Nanobody Mutations Against a LuxR C-Terminal-Related Transcriptional Regulator

The target is a LuxR C-terminal-related transcriptional regulator from Actinomycetes, possibly one domain of it. LuxR-type C-terminal domains typically bind DNA through a helix-turn-helix.

Target sequence: MTVTAARRPAQLIEPVQSSGPARSSGPALDASDLRILTMVADGHQIDVVAQRLNLSSRTVRRRTKAMCDRFGARAPIQVAVWAARHGLI

The binder is a nanobody, a single antibody domain that binds mainly through three loops, CDR1 to CDR3. Residues are numbered sequentially along each chain as shown.

Starting binder sequence: QVQLQESGGGLVQAGGSLRLSCVASGRLSSNAIMVWFRQAPGKERKFVAAIVQDATQYAESVKGRFTISRDNAKNTVHLQMNSLKPEDTAVYYCHSDELRFNLEYWGKGTQVTVSS

A model of the two together, with the target as the first chain:
Amino acid sequence: MTVTAARRPAQLIEPVQSSGPARSSGPALDASDLRILTMVADGHQIDVVAQRLNLSSRTVRRRTKAMCDRFGARAPIQVAVWAARHGLI
Amino acid sequence: QVQLQESGGGLVQAGGSLRLSCVASGRLSSNAIMVWFRQAPGKERKFVAAIVQDATQYAESVKGRFTISRDNAKNTVHLQMNSLKPEDTAVYYCHSDELRFNLEYWGKGTQVTVSS
Repeated sequence: MTVTAARRPAQLIEPVQSSGPARSSGPALDASDLRILTMVADGHQIDVVAQRLNLSSRTVRRRTKAMCDRFGARAPIQVAVWAARHGLI
Repeated sequence: QVQLQESGGGLVQAGGSLRLSCVASGRLSSNAIMVWFRQAPGKERKFVAAIVQDATQYAESVKGRFTISRDNAKNTVHLQMNSLKPEDTAVYYCHSDELRFNLEYWGKGTQVTVSS
């Protein structure tokens, strides 16, 4: 079952990409990630990010950790700066 | 120090295809972000696509037409460009970011020209 993230963060189901054939992986930063990074770039703490996006703090921490691991970043702010420099946010 | 060298640019008619390659000389981490930018005459460089590990990111203007891929054994990144349009005309640059070390590298660029 494939469900793309909806516009309502509190009701979002994590996107489960399709039956995964020869396609490339999903995006390095999906729409939810970009919303998180926008708030990180604005200086908001994780719990405030979670509240405003209607996500659990656990979900935000999990996504920011995954970004850092993937991008080789020490902190989410580094990913946010990278995204901003490249016009993704 | 790492050096990046692009190849595969050229002249092609609209609707055609080109495949760009970027070879890295030197050691990049597995977490290095490999990026393609393009710069049209008189304009600033614009993000085209990135690959980090096995995940990709695309500018909206190229989604569905361009595919970035990486061959780690050859230290090479590719950009397959299909359904080319005149507005894709630009110098295409290979770029690498190593966020942990705050290091970046740029290639010299390769010209892509798409005629009507």

All structures and outcomes here are computed by a structure prediction model, not measured, and real binding may differ.

In the starting model, CDR1 residue Ile33 and CDR3 residue Leu99 sit against target Phe71 and Trp82, and Leu99 also reaches Ala73. CDR3 residue Asp97 hydrogen-bonds to Trp82. In CDR2, the Gln57 side chain hydrogen-bonds to the backbone of target Ala28 and Leu29, while Thr56 pairs backbone to backbone with Ala28. Framework residues Phe37 and Phe47 rest on target His86. Each variant below is compared with the parent, the best design so far; mutations are carried forward only when the variant is predicted to bind better.

1. Problem: Binder Ile33, in CDR1, touches target Phe71 and Trp82. Is the I33M variant a stronger binder?
Solution: No, it's predicted to be a weaker binder. Met33 still reaches Phe71 and Trp82, but the pose shifts and nearby binder Asn31 loses its contacts with target Asp69, Arg70 and Gly72. Methionine's longer, more flexible chain may fit less well here, though the contacts don't settle it.

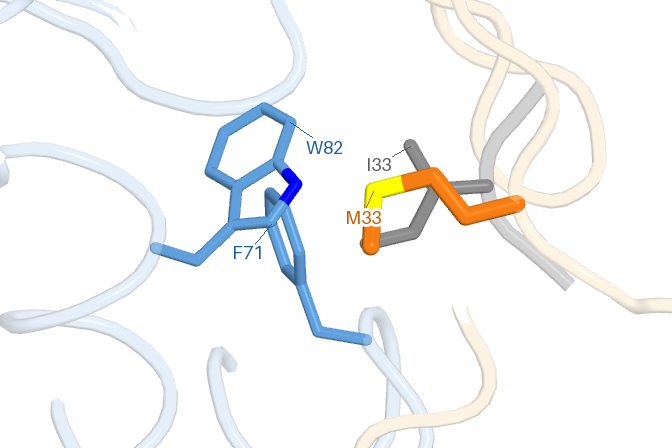
Close-up of I33M, with the old side chain in gray, the new one in orange, and target Phe71 and Trp82 in blue. Here and below, any dashes link polar atoms that lie close in one sampled model; only those that persist from model to model count as bonds in the text.

2. Problem: Binder Asp97, in CDR3, hydrogen-bonds to target Trp82 and lies against it; Val35, in CDR1, makes only slight contact with Trp82 and His86. Is the V35F/D97Y variant worth synthesizing if my goal is tighter predicted binding?
Solution: No, it is predicted to bind far worse. The model no longer places the binder reliably, so no new contacts can be read. Both mutations add aromatic bulk, and D97Y also removes a negative charge; either could be responsible.

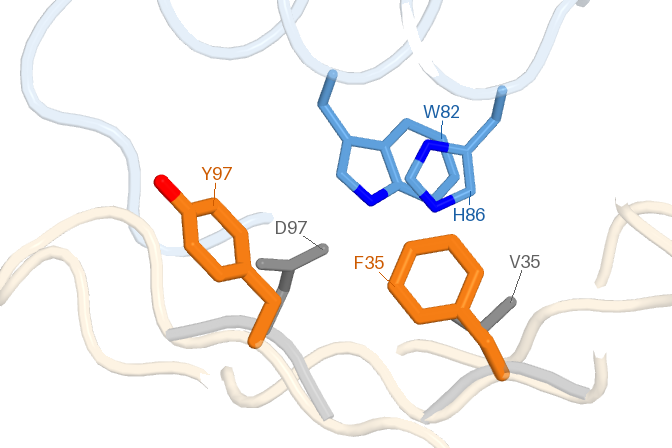
Close-up of V35F and D97Y, laid onto the earlier design's pose, with target Trp82 and His86.

3. Problem: Binder Ala55, in CDR2, touches target Ala28 and Arg70. Arg100, in CDR3, pairs backbone to backbone with Gly72, and also lies against Arg74 and hydrogen-bonds to it through its backbone. Suppose someone swapped in A55S/R100P. Would that be an upgrade for predicted binding?
Solution: No, a large downgrade is predicted. Ser55 keeps Ala28 but loses Arg70, and Pro100 keeps its bond to Arg74 but loses the pairing with Gly72. Asn31's contacts vanish too, despite a new salt bridge from binder Glu104 to target Arg85. Proline's restricted backbone may contribute, but the two mutations are not separated.

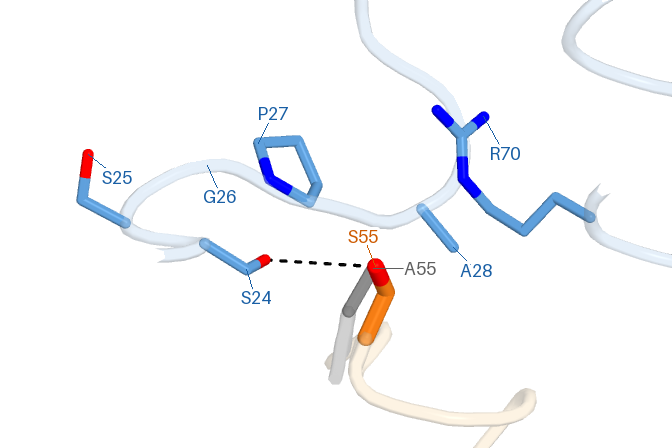
Close-up of A55S beside target Ala28 and Arg70.

4. Problem: Binder Leu99 nestles against target Phe71, Ala73 and Trp82, and its backbone hydrogen-bonds to Gln78. Thr56 offers a backbone pairing with Ala28. With respect to the target, is the T56V/L99H variant predicted to bind more tightly than the parent?
Solution: No; predicted binding is much weaker. Val56 keeps its backbone pairing. His99 still meets the same three residues but loses the bond to Gln78, the pose shifts, and Asn31 lets go of the target. A polar histidine probably suits this greasy patch less than leucine, though T56V may share the blame.

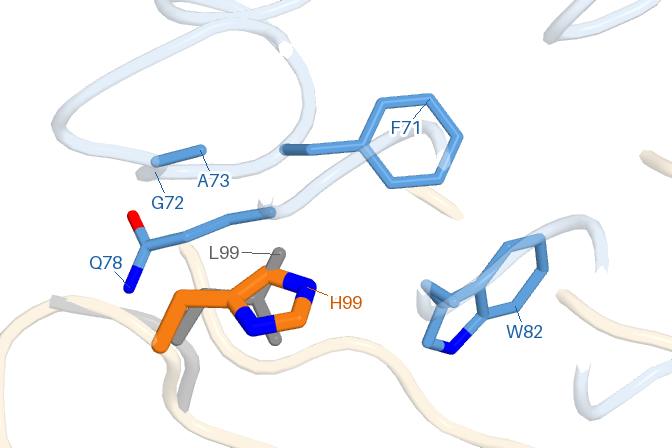
Close-up of L99H, with the old binder laid onto the new pose, near target Phe71, Ala73, Gln78 and Trp82.

5. Problem: Binder Ile33 again, against target Phe71 and Trp82, now trimmed slightly. Is the I33V variant a stronger binder?
Solution: No, it's expected to bind about as well, so the parent stays. Val33 keeps both contacts. Elsewhere, Val35 meets His86, Asp97 gains a salt bridge with Arg85, and Leu99 touches Gln78, yet these bring no predicted gain. Valine is greasy and branched like isoleucine, which may be why it is tolerated.

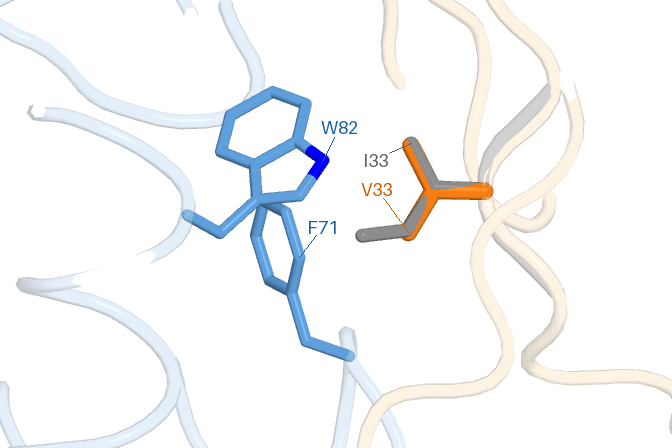
Close-up of I33V, with the old binder laid onto the new pose, beside target Phe71 and Trp82.

6. Problem: Binder Thr56, in CDR2, meets the target through its backbone, pairing with Ala28. Is the T56I variant worth synthesizing if my goal is tighter predicted binding?
Solution: No, it is predicted to bind worse. The backbone pairing survives, and the nearby Gln53 side chain even gains a hydrogen bond to the backbone of target Arg70, but the pose shifts. The listed contacts don't explain the loss.

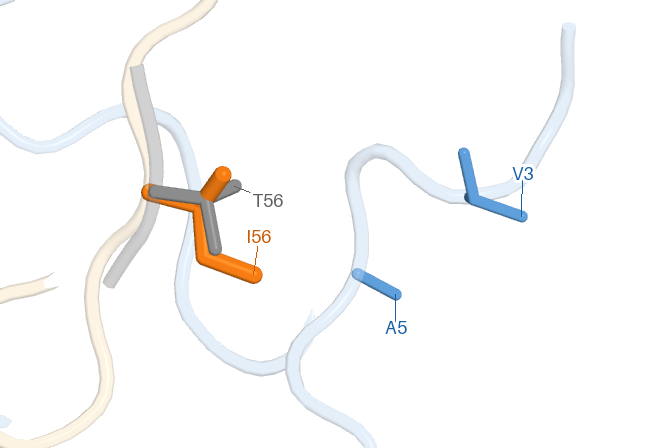
Close-up of T56I, with the old binder laid onto the new pose, near target Val3 and Ala5.

7. Problem: Binder Ala55 touches target Ala28 and Arg70. The Gln57 side chain hydrogen-bonds to the backbone of Ala28 and Leu29 and lies against Leu29 and Leu88. Suppose someone swapped in A55E/Q57M. Would that be an upgrade for predicted binding?
Solution: No, a steep downgrade is predicted. Glu55 keeps both of alanine's contacts, and Met57 covers Ala28, Leu29 and Leu88 but makes no hydrogen bond. The pose shifts, and Phe47 and Ala50 lose their contacts with His86 and Trp82. Methionine cannot replace glutamine's polar group, a plausible part of the cost, though A55E is not ruled out.

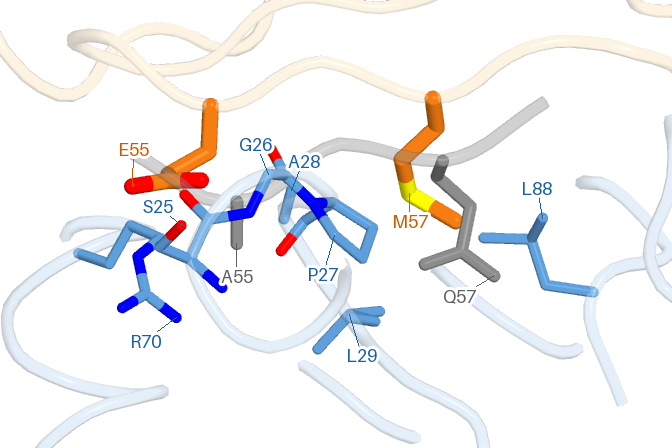
Close-up of A55E and Q57M, with target Ala28, Leu29, Arg70 and Leu88.

8. Problem: Binder Asp97 hydrogen-bonds to target Trp82, while Asp54, in CDR2, only grazes Ser25. With respect to the target, is the D54Q/D97K variant predicted to bind more tightly than the parent?
Solution: No; binding is predicted to be far weaker. The binder settles into a different pose, where Lys97 hydrogen-bonds to the backbone of target Ile89 and Gln54 has no lasting contact. Reversing the charge at position 97 is a likely factor, but the pair is not separated.

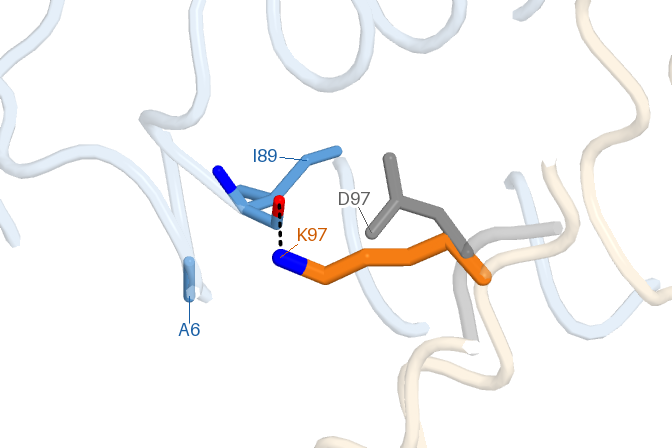
Close-up of D97K, with the old binder laid onto the new pose, near target Ala6 and Ile89.

9. Problem: Binder His95, in CDR3, makes only a light contact with target His86. Is the H95R variant a stronger binder?
Solution: Yes, it's predicted to be stronger, and it becomes the new parent. Arg95 hydrogen-bonds to His86. It also lies near target Arg85, an unfavorable pairing of positive charges, but binder Glu104 now forms a salt bridge with Arg85 that may offset this. The longer, polar side chain seems to turn a light touch into a real contact.

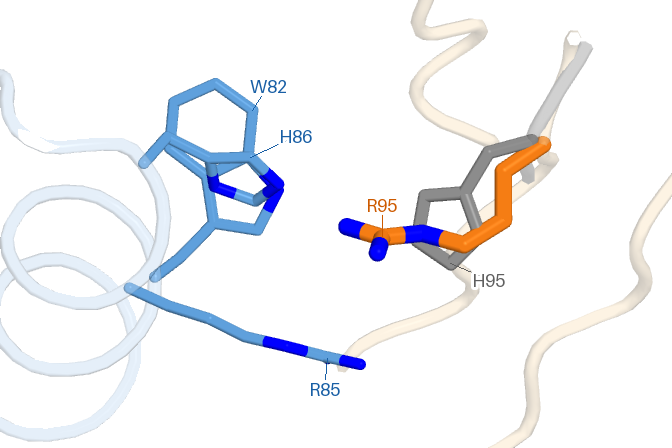
Close-up of H95R, with target Trp82, Arg85 and His86.

10. Problem: In CDR1, the binder's Asn31 side chain hydrogen-bonds to the backbone of target Asp69 and Arg70 and rests on Gly72, while Ile33 touches Phe71 and Trp82. Is the N31L/I33E variant worth synthesizing if my goal is tighter predicted binding?
Solution: No, it is predicted to bind much worse. Leu31 keeps only Gly72. Glu33 still touches Phe71 and Trp82, but the pose shifts and Arg95 loses its bond to His86, while Val35 gains contact there. An acidic side chain against two aromatic ones is a likely problem, though N31L may add to it.

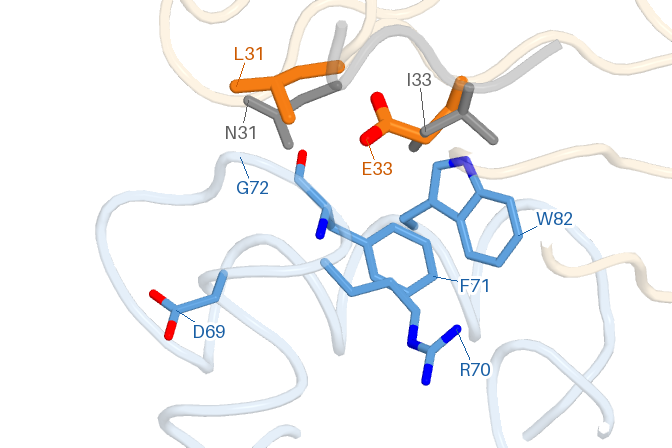
Close-up of N31L and I33E, with target Asp69, Arg70, Phe71, Gly72 and Trp82.

11. Problem: Binder Asp97 hydrogen-bonds to target Trp82, and Leu99 fills the space by Phe71, Ala73 and Trp82. Suppose someone swapped in D97L/L99D. Would that be an upgrade for predicted binding?
Solution: No, a severe downgrade is predicted. The model can't settle on a reliable placement, so new contacts can't be described. The swap puts a greasy residue where the parent has a polar one and a charge where it has a greasy one, a mismatch that could explain the result.

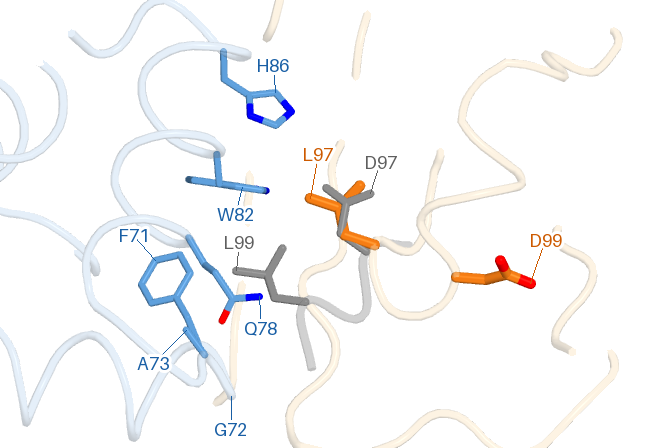
Close-up of D97L and L99D, laid onto the earlier design's pose, with target Phe71, Ala73, Gln78 and Trp82.

12. Problem: Binder Gln53, in CDR2, lies on target Arg70; Gln57 hydrogen-bonds through its side chain to the backbone of Ala28 and Leu29. With respect to the target, is the Q53R/Q57F variant predicted to bind more tightly than the parent?
Solution: No; binding is predicted to be far weaker. Arg53 still covers Arg70. Phe57 touches Leu29, Phe71 and Leu88 but has no polar group to restore the lost hydrogen bonds, a plausible cause. The pose also shifts, and Ala55 loses Ala28 and Arg70. This pair alone can't divide the blame.

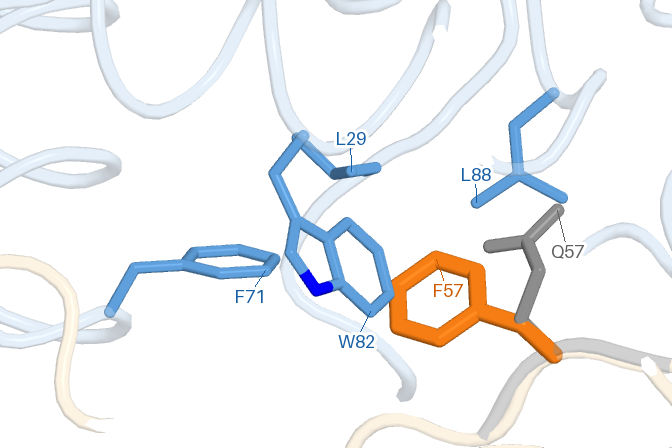
Close-up of Q57F, with the old binder laid onto the new pose, near target Leu29, Phe71 and Leu88.

13. Problem: Now take the first of those mutations alone, with binder Gln53 lying on target Arg70. Is the Q53R variant a stronger binder?
Solution: No, it's predicted to bind about as well. The Arg53 side chain hydrogen-bonds to the backbone of Asp69 and Arg70, but Asn31 gives up its own bonds to the same two residues, so one set may simply replace the other. With Q53R neutral alone, the previous predicted loss points to Q57F, or to the combination.

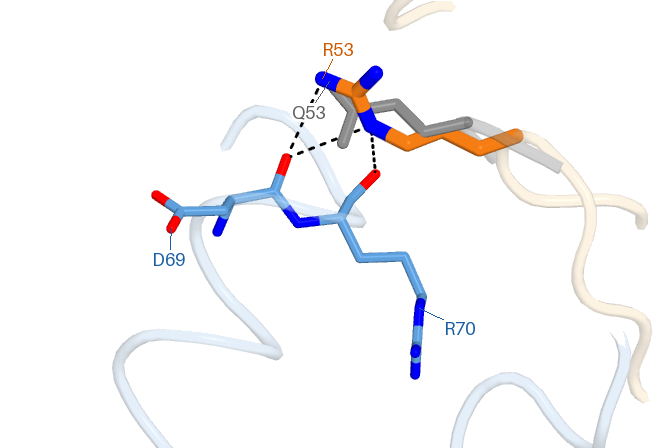
Close-up of Q53R, with target Asp69 and Arg70.

14. Problem: Binder Thr56 pairs through its backbone with target Ala28. Is the T56Y variant worth synthesizing if my goal is tighter predicted binding?
Solution: Probably not; predicted binding looks unchanged. Tyr56 keeps that pairing, adds another with Gly26, and lies against Gly26 and Pro27. The contacts don't show why this extra surface brings no gain.

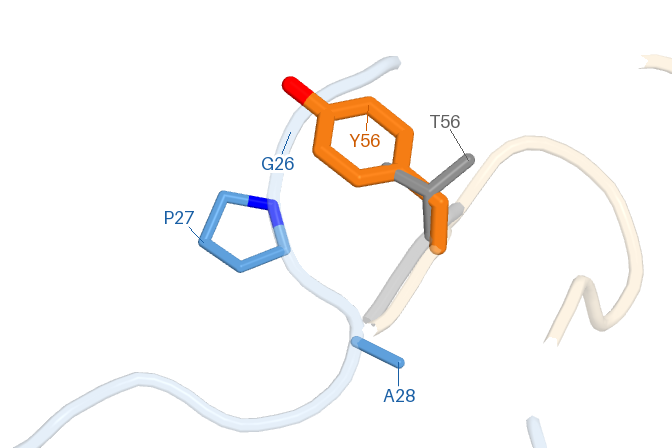
Close-up of T56Y, with target Gly26, Pro27 and Ala28.

15. Problem: Binder Ile33 and Leu99 together cover target Phe71 and Trp82. Suppose someone swapped in I33Y/L99R. Would that be an upgrade for predicted binding?
Solution: No, a major downgrade is predicted. The binder has no dependable placement, so its new contacts are unknown. Both side chains become larger and more polar, and arginine brings a charge to a greasy patch, which may be too much for this site.

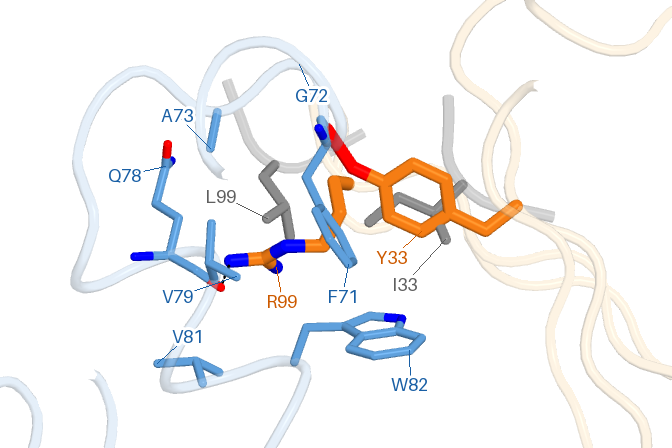
Close-up of I33Y and L99R, with target Phe71, Ala73, Gln78 and Trp82.

16. Problem: Binder Ser29, in CDR1, has no lasting contact with the target, while Ala55 touches Ala28 and Arg70. With respect to the target, is the S29F/A55G variant predicted to bind more tightly than the parent?
Solution: Yes, it's predicted to bind more tightly, and it becomes the new parent. Phe29 still doesn't touch the target, and Gly55 only brushes Gly26, Pro27 and Ala28. However, Val52 now meets Ala28, Thr56 also pairs with Gly26, and Leu99 reaches Gln78, while Asn31 loses its contacts. Tiny glycine may let CDR2 settle closer, but the gain can't be assigned to either mutation.

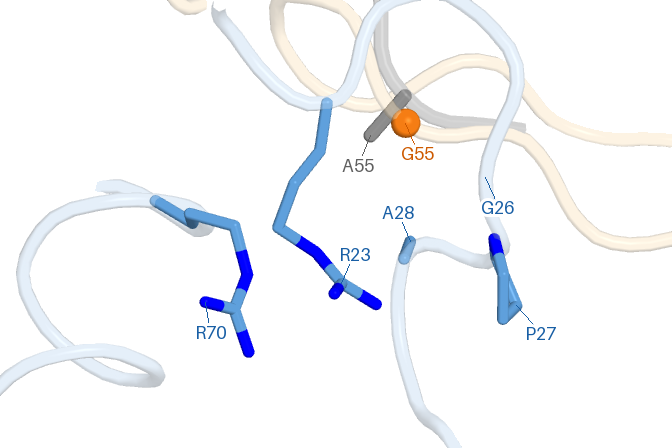
Close-up of A55G, with target Gly26, Pro27, Ala28 and Arg70.

17. Problem: Binder Arg95 hydrogen-bonds to target His86 and sits near Arg85. Is the R95G variant a stronger binder?
Solution: No, it's predicted to be a much weaker binder. The model loses a trustworthy placement altogether. Glycine has no side chain with which to reach His86, which probably matters here.

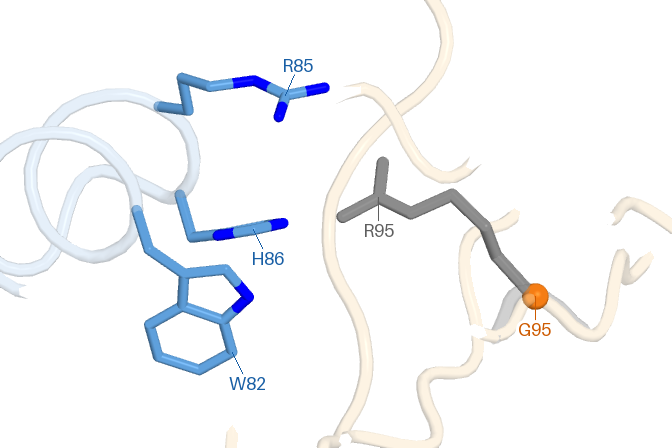
Close-up of R95G, laid onto the earlier design's pose, with target Trp82, Arg85 and His86.

18. Problem: Binder Asp54 lightly touches target Ser24, Ser25 and Gly26, and Thr56 pairs through its backbone with Gly26 and Ala28. Is the D54S/T56F variant worth synthesizing if my goal is tighter predicted binding?
Solution: No, it is predicted to bind worse. Phe56 keeps both pairings and adds contact with Gly26, while Ser54 merely grazes Arg70. The contacts don't explain the loss, and the two mutations aren't separated.

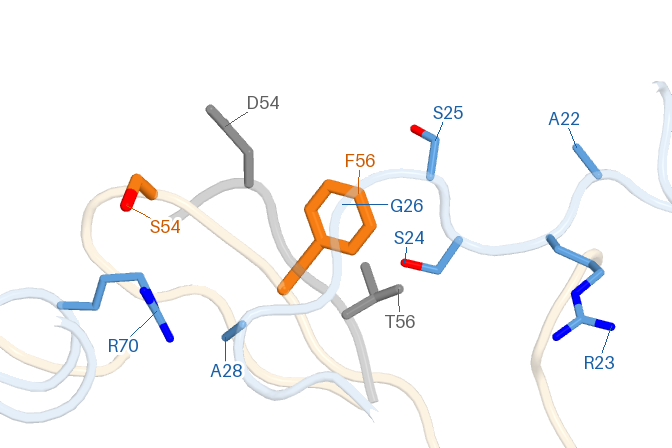
Close-up of D54S and T56F, with target Ser24, Ser25, Gly26, Ala28 and Arg70.

The overall best design carries S29F, A55G and H95R, and is predicted to bind far better than the start.

Final binder sequence: QVQLQESGGGLVQAGGSLRLSCVASGRLFSNAIMVWFRQAPGKERKFVAAIVQDGTQYAESVKGRFTISRDNAKNTVHLQMNSLKPEDTAVYYCRSDELRFNLEYWGKGTQVTVSS

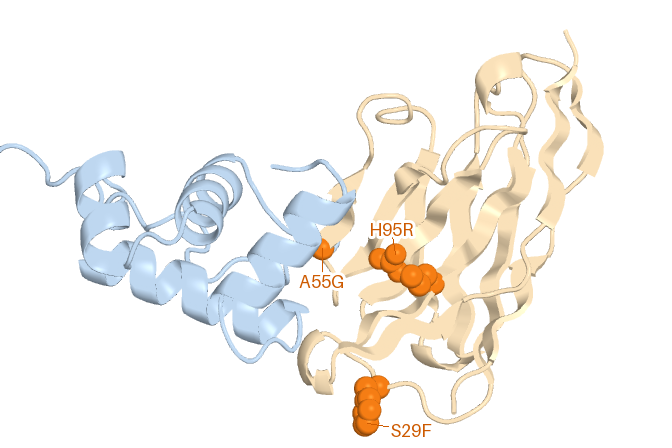
The whole final complex, with the target in pale blue, the binder in pale orange, and the side chains that differ from the start as orange spheres.

What does this target want from a binder? The predictions favor a greasy center bordered by specific polar contacts. Against target Phe71 and Trp82, position 33 favors isoleucine or valine; methionine is predicted to do worse, and glutamate and tyrosine appear only in failing pairs. Leucine is the best choice seen at position 99, where histidine, aspartate and arginine all come in pairs predicted to be much weaker.

Around that center, position 97 favors aspartate, which hydrogen-bonds to Trp82; tyrosine, lysine and leucine there all belong to pairs with far weaker predictions. Position 95 gives the clearest lesson, since its mutations were tested alone: arginine, reaching His86, is predicted to beat histidine, and glycine to be very costly. Position 57 favors glutamine, whose side chain holds the backbone of Ala28 and Leu29; methionine and phenylalanine lose those bonds, again within pairs.

Elsewhere in CDR2, position 56 works through its backbone, and no larger side chain tried there is predicted to help. Position 53 accepts glutamine or arginine. Glycine at 55 is part of a pair predicted to be better, while serine and glutamate sit in much worse ones. Proline at 100 is best avoided, with the same caution about pairing. Asn31's contacts seem dispensable, since the best design lacks them. Above all, the predictions advise against putting charge into the Phe71 and Trp82 patch, or trading away side-chain hydrogen bonds for bulk.